# Nanobody design review: bacterial deoxyribose-phosphate aldolase

The target was bacterial deoxyribose-phosphate aldolase.

Target sequence: MKQDDIAKYIDHTVLAANATRDKIEQICKEADQYKFASVCVNSCWVSLCAKLLEKSEVKVCTVVGFPLGAMSSESKAYEAKKAVLAGADEVDMVINIGYLKNHDDDLVQDDITMVKAASGKATLKVIIETCLLNDEEKVRACRLAKASGADYVKTSTGFSTGGATVEDIKLMRKTVGPELGVKASGGVRTYADARAMVDAGATRIGASAGIAIVEGQHGAH

Starting nanobody, numbered sequentially rather than by an antibody scheme: QVQLQESGGGLVQAGGSLRLSCTASGRTESLGAMGWFRQAPGKEREFVATVILIIDYTDYADSVKGRFTISRDNAKNTVYLQMNSLKPEDTAVYYCAAALLGEVRLRRGYSYWGQGTQVTVSS

A model of the two together, with the target as the first chain:
Amino acid sequence: MKQDDIAKYIDHTVLAANATRDKIEQICKEADQYKFASVCVNSCWVSLCAKLLEKSEVKVCTVVGFPLGAMSSESKAYEAKKAVLAGADEVDMVINIGYLKNHDDDLVQDDITMVKAASGKATLKVIIETCLLNDEEKVRACRLAKASGADYVKTSTGFSTGGATVEDIKLMRKTVGPELGVKASGGVRTYADARAMVDAGATRIGASAGIAIVEGQHGAH
Amino acid sequence: QVQLQESGGGLVQAGGSLRLSCTASGRTESLGAMGWFRQAPGKEREFVATVILIIDYTDYADSVKGRFTISRDNAKNTVYLQMNSLKPEDTAVYYCAAALLGEVRLRRGYSYWGQGTQVTVSS
Repeated sequence: MKQDDIAKYIDHTVLAANATRDKIEQICKEADQYKFASVCVNSCWVSLCAKLLEKSEVKVCTVVGFPLGAMSSESKAYEAKKAVLAGADEVDMVINIGYLKNHDDDLVQDDITMVKAASGKATLKVIIETCLLNDEEKVRACRLAKASGADYVKTSTGFSTGGATVEDIKLMRKTVGPELGVKASGGVRTYADARAMVDAGATRIGASAGIAIVEGQHGAH
Repeated sequence: QVQLQESGGGLVQAGGSLRLSCTASGRTESLGAMGWFRQAPGKEREFVATVILIIDYTDYADSVKGRFTISRDNAKNTVYLQMNSLKPEDTAVYYCAAALLGEVRLRRGYSYWGQGTQVTVSS
């Protein structure tokens, strides 16, 4: 962990509905400068990000079925397919929370499988929205996501009542094993926050405060 | 408001091939998936293959992977099931099925069905 540059964990995120081109250009420039893992943007901005980051190692991540997860599976899959064709390297989908709570586990799996298929070779992360789930539901969601071909399980959209917690990251890591990705998102604002999530088992961090996180590693807490 | 018509069934020796066709008519623009199911005597209907139309994704039952291929001709609103290396256990009535946009559940959610075509594989 001492050699571990926190910047490499960060998906530099702008998902506000009112984000403009200037903001997207700014976050692409920042991500390239700080060597973040990715930019994370709404799907309409993917092609712009892919062009701006064409010569960079920074990946383009987008969200689909976001933030509610209650869209039809073919709508989520279509959004993913179009985003990948436009240059997305990574796709963060939201699980169907209602199906999960109904114990319609086949429907939860079918949803994720369809989006995985549509995402091709792109990395797929599945947001389970931990703040809306009890511990049994968190475990079951992670197991279903892994069984359906997810590359990551992810805690939160950032648009609901809660974000990442150390307890949830530990539970998700234990559930999916040592190899699958775990992404912490929602409320990660400082270097101390980000380090705690990584120590708990996260391998990616979704944050809008990526610069502050990196600068906190080199100075204040 | 969608009608499905299968063709191409018949009798074939083990190891042989058949190609099934299914043509959709009516309000075909409302379809999200087309696929094939089969039912052997005394057994429940089982999934064989499907194509999810908007994402052009194909899925196959494990029992037919590598032997069967689903394909489509969009101009004719037709899907095909090419069945190679046929075995006696592939003997069944084969049904074309279709699901509406918004109702696709990969291997389930199929609301429209053809009348079926018999495939018999002799040993």

Every structure and binding outcome here was predicted by computation, not measured.

## 1. Val104 to Leu

The binder's Val104, in CDR3, rested against target Glu74 and was changed to Leu. Predicted binding was impaired, so the starting sequence remained the working design. The variant could not be placed confidently on the target; the longer side chain may have fitted poorly.

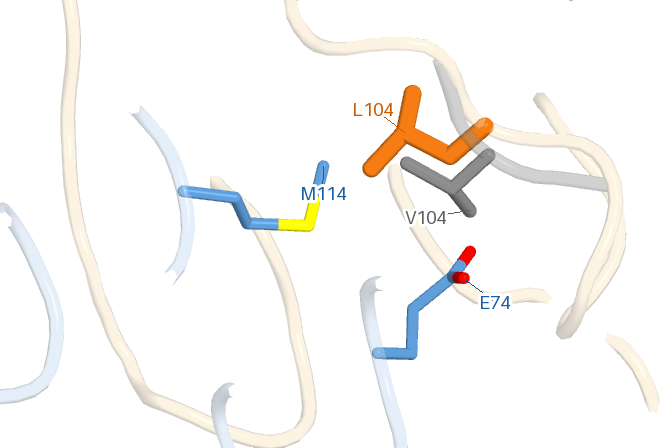
Val104 to Leu, with the old side chain gray, the new one orange, and target Glu74 and Met114 blue. Dashes in these pictures mark polar contacts in a single prediction; only those that persist from model to model count as bonds in the text.

## 2. Tyr57 to His

In CDR2, Tyr57 lay against target Ala117 and was replaced by His. The prediction placed this design about level with the working design, and it was not kept. His57 still touched Ala117, while binder Arg105 gained contact with target Asp110. A smaller aromatic ring apparently sufficed.

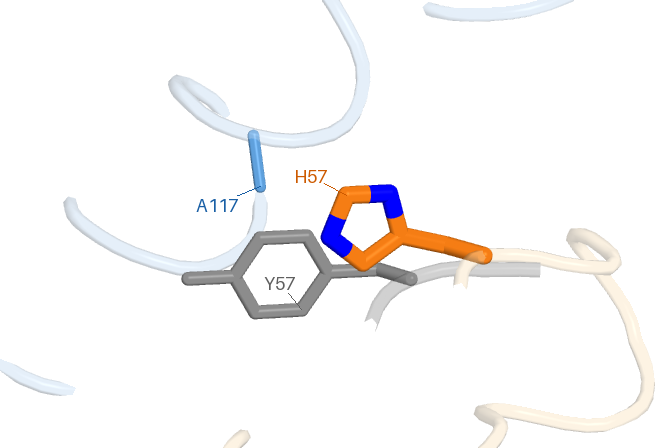
Tyr57 to His, beside target Ala117.

## 3. Leu101 to Ser

Leu101 in CDR3, which only grazed target Glu74, became Ser. The computed effect on binding was favorable, and the edit was carried forward. Ser101 formed a hydrogen bond to Glu74, suggesting that a small hydroxyl group suited this acidic neighbor better than a hydrocarbon.

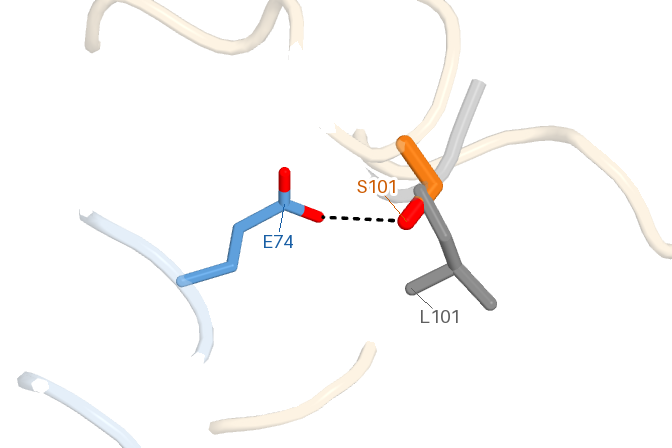
Leu101 to Ser, beside target Glu74.

## 4. Ile54 to Glu and Arg108 to Leu

Ile54 in CDR2, packed against target Glu74 and Tyr78, became Glu. Arg108 in CDR3, which touched target Asp106 and formed a salt bridge with target Asp110, became Leu. Predicted binding was greatly weakened relative to the working design, and both edits were dropped. No reliable pose emerged. Charge repulsion near Glu74 and loss of the salt bridge were both plausible causes, but could not be separated.

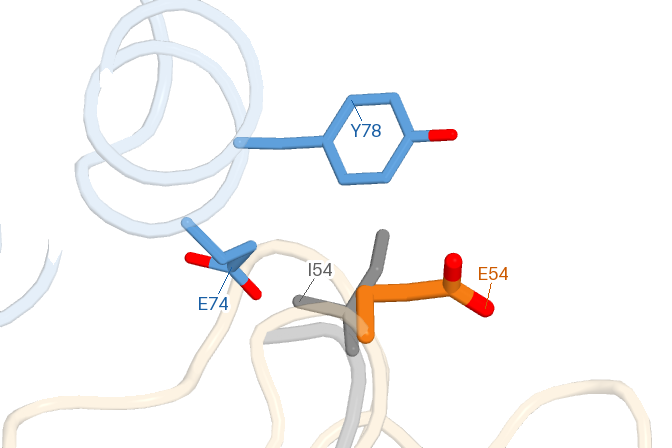
Ile54 to Glu, with target Glu74 and Tyr78.

## 5. Tyr57 to Trp

Binder Tyr57, against target Ala117, was changed to Trp. This helped predicted binding, and Trp57 joined the working design. Its partner was still Ala117, so no new contact explained the gain. The broader ring may have covered that small helical residue more fully.

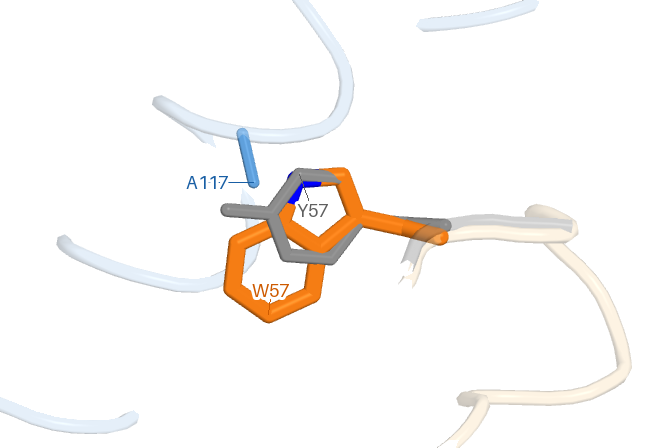
Tyr57 to Trp, beside target Ala117.

## 6. Gly32 to Val

Gly32 in CDR1, in marginal contact with target Glu74, became Val. Interaction with the target was predicted to be strongly disfavored, and Gly stayed. The model found no dependable binding arrangement. A branched side chain may have crowded the neighboring loops or strained a backbone shape that glycine allowed.

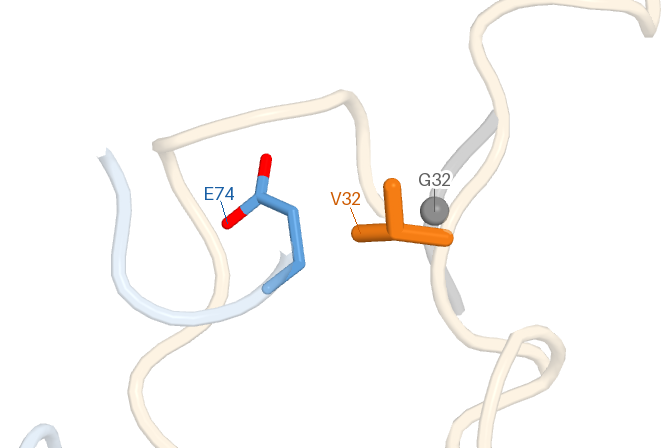
Gly32 to Val, near target Glu74.

## 7. Leu106 to Ile

Leu106 in CDR3 sat against Asp110, Thr113 and Met114 on a target helix and was changed to Ile. Modelled binding improved, and the edit was kept. Ile106 touched the same residues, while binder Ile52 lost contact with Met114. Branching closer to the backbone may have fitted the helix better, though the contacts alone did not explain the gain.

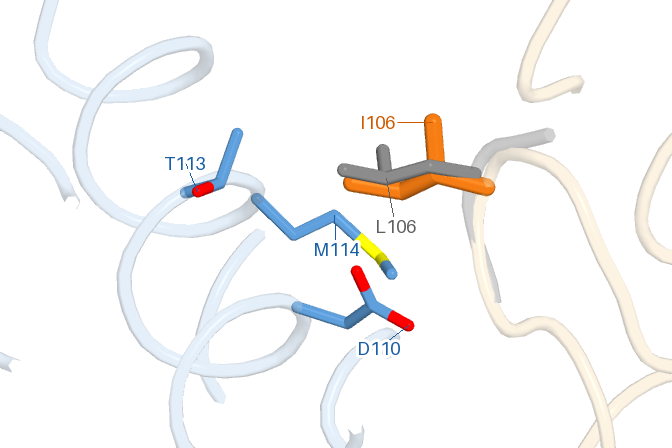
Leu106 to Ile, with target Asp110, Thr113 and Met114.

## 8. Gly102 to Arg

Gly102 in CDR3, which made a backbone hydrogen bond to target Glu74, became Arg. The prediction put this design far below the working design, and it was set aside. Arg102 only brushed Glu74, the hydrogen bond was gone, and binder Val104 lost its packing against target Met114. Despite the complementary charge, the bulky side chain probably displaced the loop.

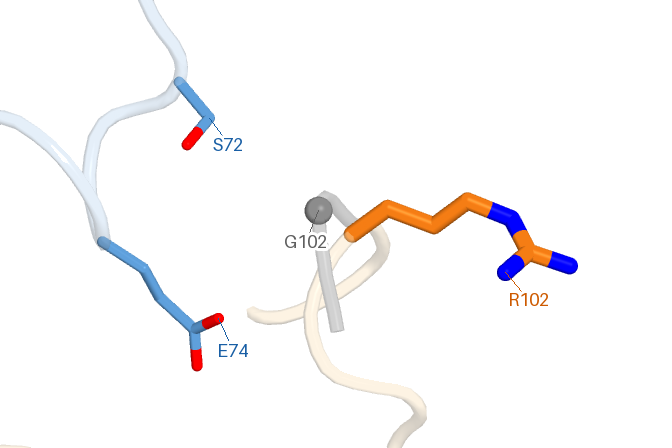
Gly102 to Arg, with target Ser72 and Glu74.

## 9. Ala99 to Gln

Ala99 in CDR3 had no consistent contact with the target and was changed to Gln. The expected effect on binding was roughly neutral, and the working design was unchanged. Gln99 found no lasting partner either, which probably explained the indifference.

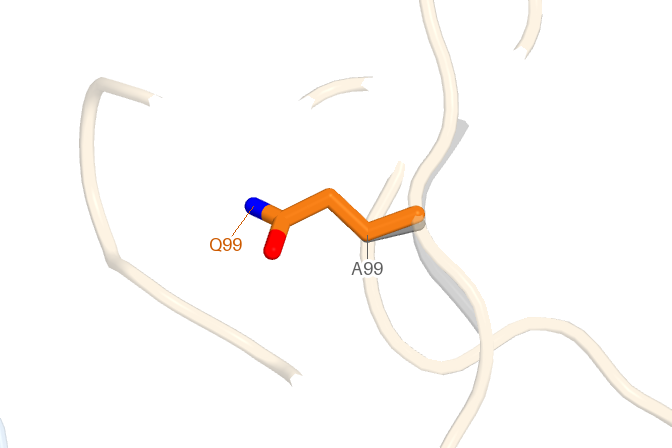
Ala99 to Gln, with no target residue close enough to draw.

## 10. Ile55 to Gln and Arg108 to Lys

Binder Ile55 became Gln, and binder Arg108 became Lys. From CDR2, Ile55 had contacted target Ala77, Lys81 and Ala118, with a backbone hydrogen bond to Lys81; Arg108 had formed salt bridges with target Asp106 and Asp110. Computed binding was much weaker than for the working design, and neither edit was kept. The complex could not be modelled with confidence. A polar amide may have suited the largely nonpolar site poorly, or Lys may have failed to span both aspartates; neither edit was tested alone.

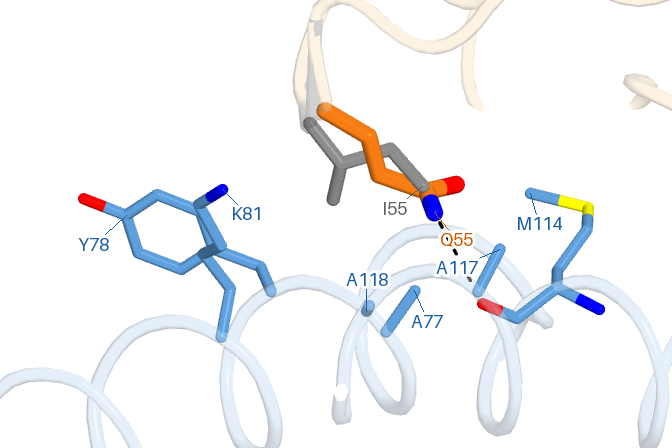
Ile55 to Gln, among target residues including Ala77, Lys81 and Ala118.

## 11. Ser101 to Leu and Ile106 to Leu

Two CDR3 residues returned to their original Leu: Ser101, hydrogen-bonded to target Glu74, and Ile106, seated against target Asp110, Thr113 and Met114. The pair hurt predicted binding badly, so Ser101 and Ile106 stayed. Leu101 lost the hydrogen bond, Leu106 kept the same partners, and binder Ile52 regained contact with Met114. This agreed with designs 3 and 7, without showing each reversal's share of the loss.

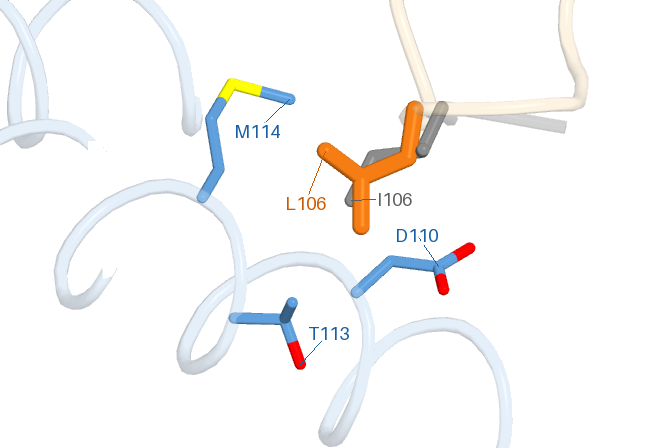
Ile106 to Leu, with target Asp110, Thr113 and Met114.

## 12. Ala99 to Gln and Ser111 to Asp

In CDR3, Ala99 became Gln and Ser111 became Asp; neither had touched the target steadily. Interaction was predicted to be favored, and both edits were carried forward. The new residues also lacked steady contacts, but binder Ile106 gained a backbone hydrogen bond to target Asp110, suggesting an indirect effect on loop shape. Since Gln99 alone had been neutral, Asp111 probably mattered, either by itself or together with Gln99.

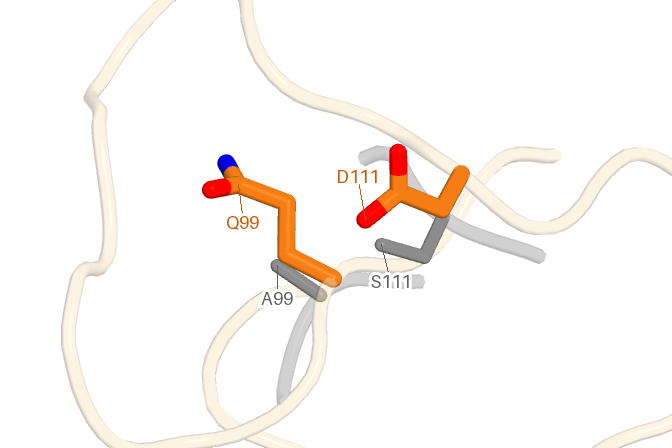
Ala99 to Gln and Ser111 to Asp, with no target residue close enough to draw.

## 13. Arg105 to Leu

Arg105 in CDR3 leaned on target Leu107 and was replaced by Leu. Predicted binding was impaired, and Arg was retained. Leu105 touched both Leu107 and target Asp110, so lost packing did not explain the result. A positive charge may have been useful near the target's acidic Asp106 and Asp110.

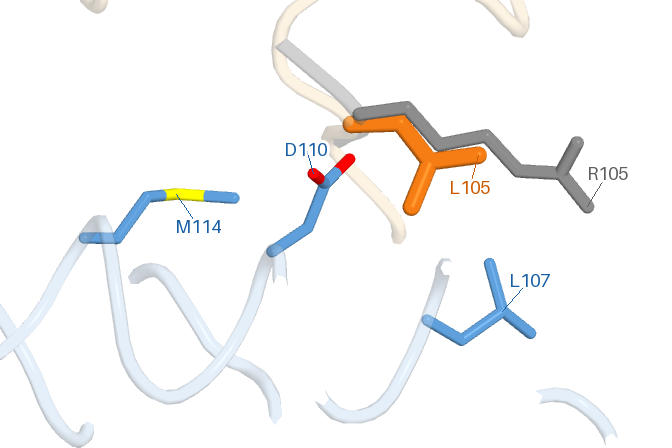
Arg105 to Leu, with target Leu107, Asp110 and Met114.

## 14. Ile54 to Tyr

Binder Ile54, against target Glu74 and Tyr78, became Tyr. The computed result fell far below the working design, and the edit was discarded. Tyr54 scarcely reached Tyr78, and neighboring binder Ile55 lost its packing against target Lys81 and Ala118. The ring was probably too large to let CDR2 sit closely.

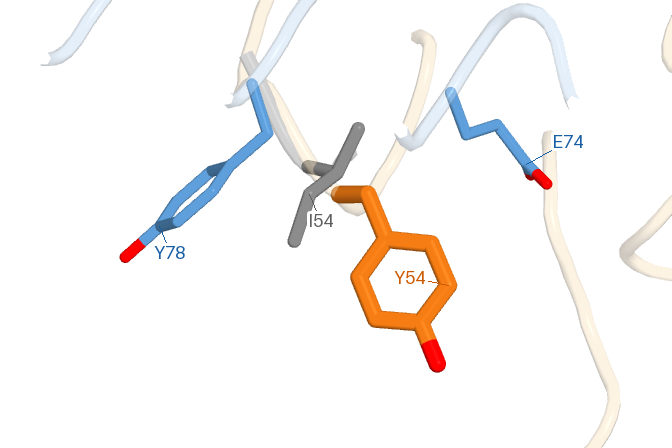
Ile54 to Tyr, with target Glu74 and Tyr78.

## 15. Trp57 to Leu

Binder Trp57, resting on target Ala117, became Leu. The predicted effect on binding was strongly unfavorable, and Trp stayed. Leu57 touched target Met114 as well as Ala117. Binder Ile55 also gained Met114, but lost both its packing and its backbone hydrogen bond with target Lys81. Without an aromatic ring at position 57, CDR2 apparently shifted.

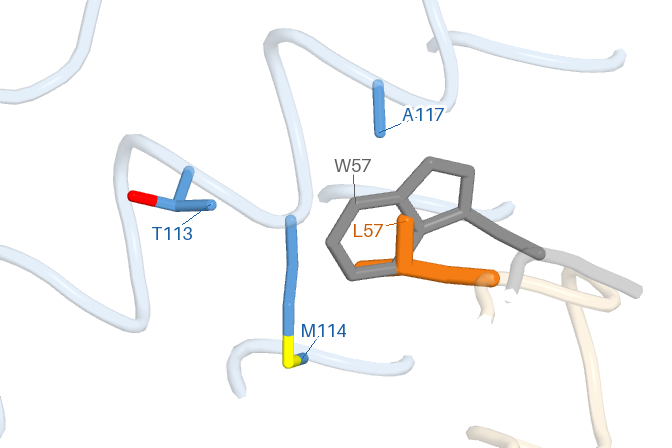
Trp57 to Leu, with target Thr113, Met114 and Ala117.

## The final design and what the predictions favored

Design 12 was the best overall, carrying Tyr57 to Trp, Ala99 to Gln, Leu101 to Ser, Leu106 to Ile and Ser111 to Asp. Its predicted binding was far better than the starting nanobody's, with a confidently modelled interface.

Final sequence: QVQLQESGGGLVQAGGSLRLSCTASGRTESLGAMGWFRQAPGKEREFVATVILIIDWTDYADSVKGRFTISRDNAKNTVYLQMNSLKPEDTAVYYCAAQLSGEVRIRRGYDYWGQGTQVTVSS

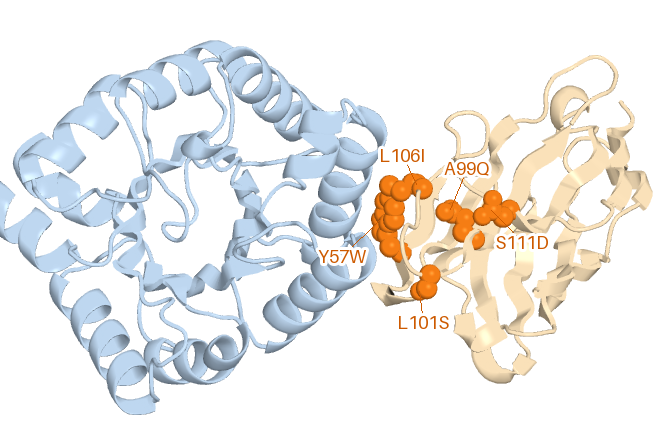
The final complex, with the target pale blue, the binder pale orange, and side chains that differ from the start as orange spheres.

On this mostly helical site, the predictions favored a hydrophobic CDR2: Ile54 against target Glu74 and Tyr78, Ile55 against target Ala77, Lys81 and Ala118, and an aromatic residue at 57, preferably Trp, over target Ala117.

In CDR3, they favored small Ser101 and Gly102 hydrogen-bonding to target Glu74, and beta-branched Val104 and Ile106 against target Met114. Binder Glu103, never edited, hydrogen-bonded to target Tyr99. Arg was preferred to Leu at binder position 105, and binder Arg108 formed a salt bridge with target Asp106. Binder Asp111, paired with Gln99, appeared to help indirectly.

The predictions argued against added bulk at binder positions 32, 54, 102 and 104, and against Leu at 57, 101 or 106. Replacing a CDR2 isoleucine with a polar residue while also changing Arg108 was strongly disfavored in both pairings tried.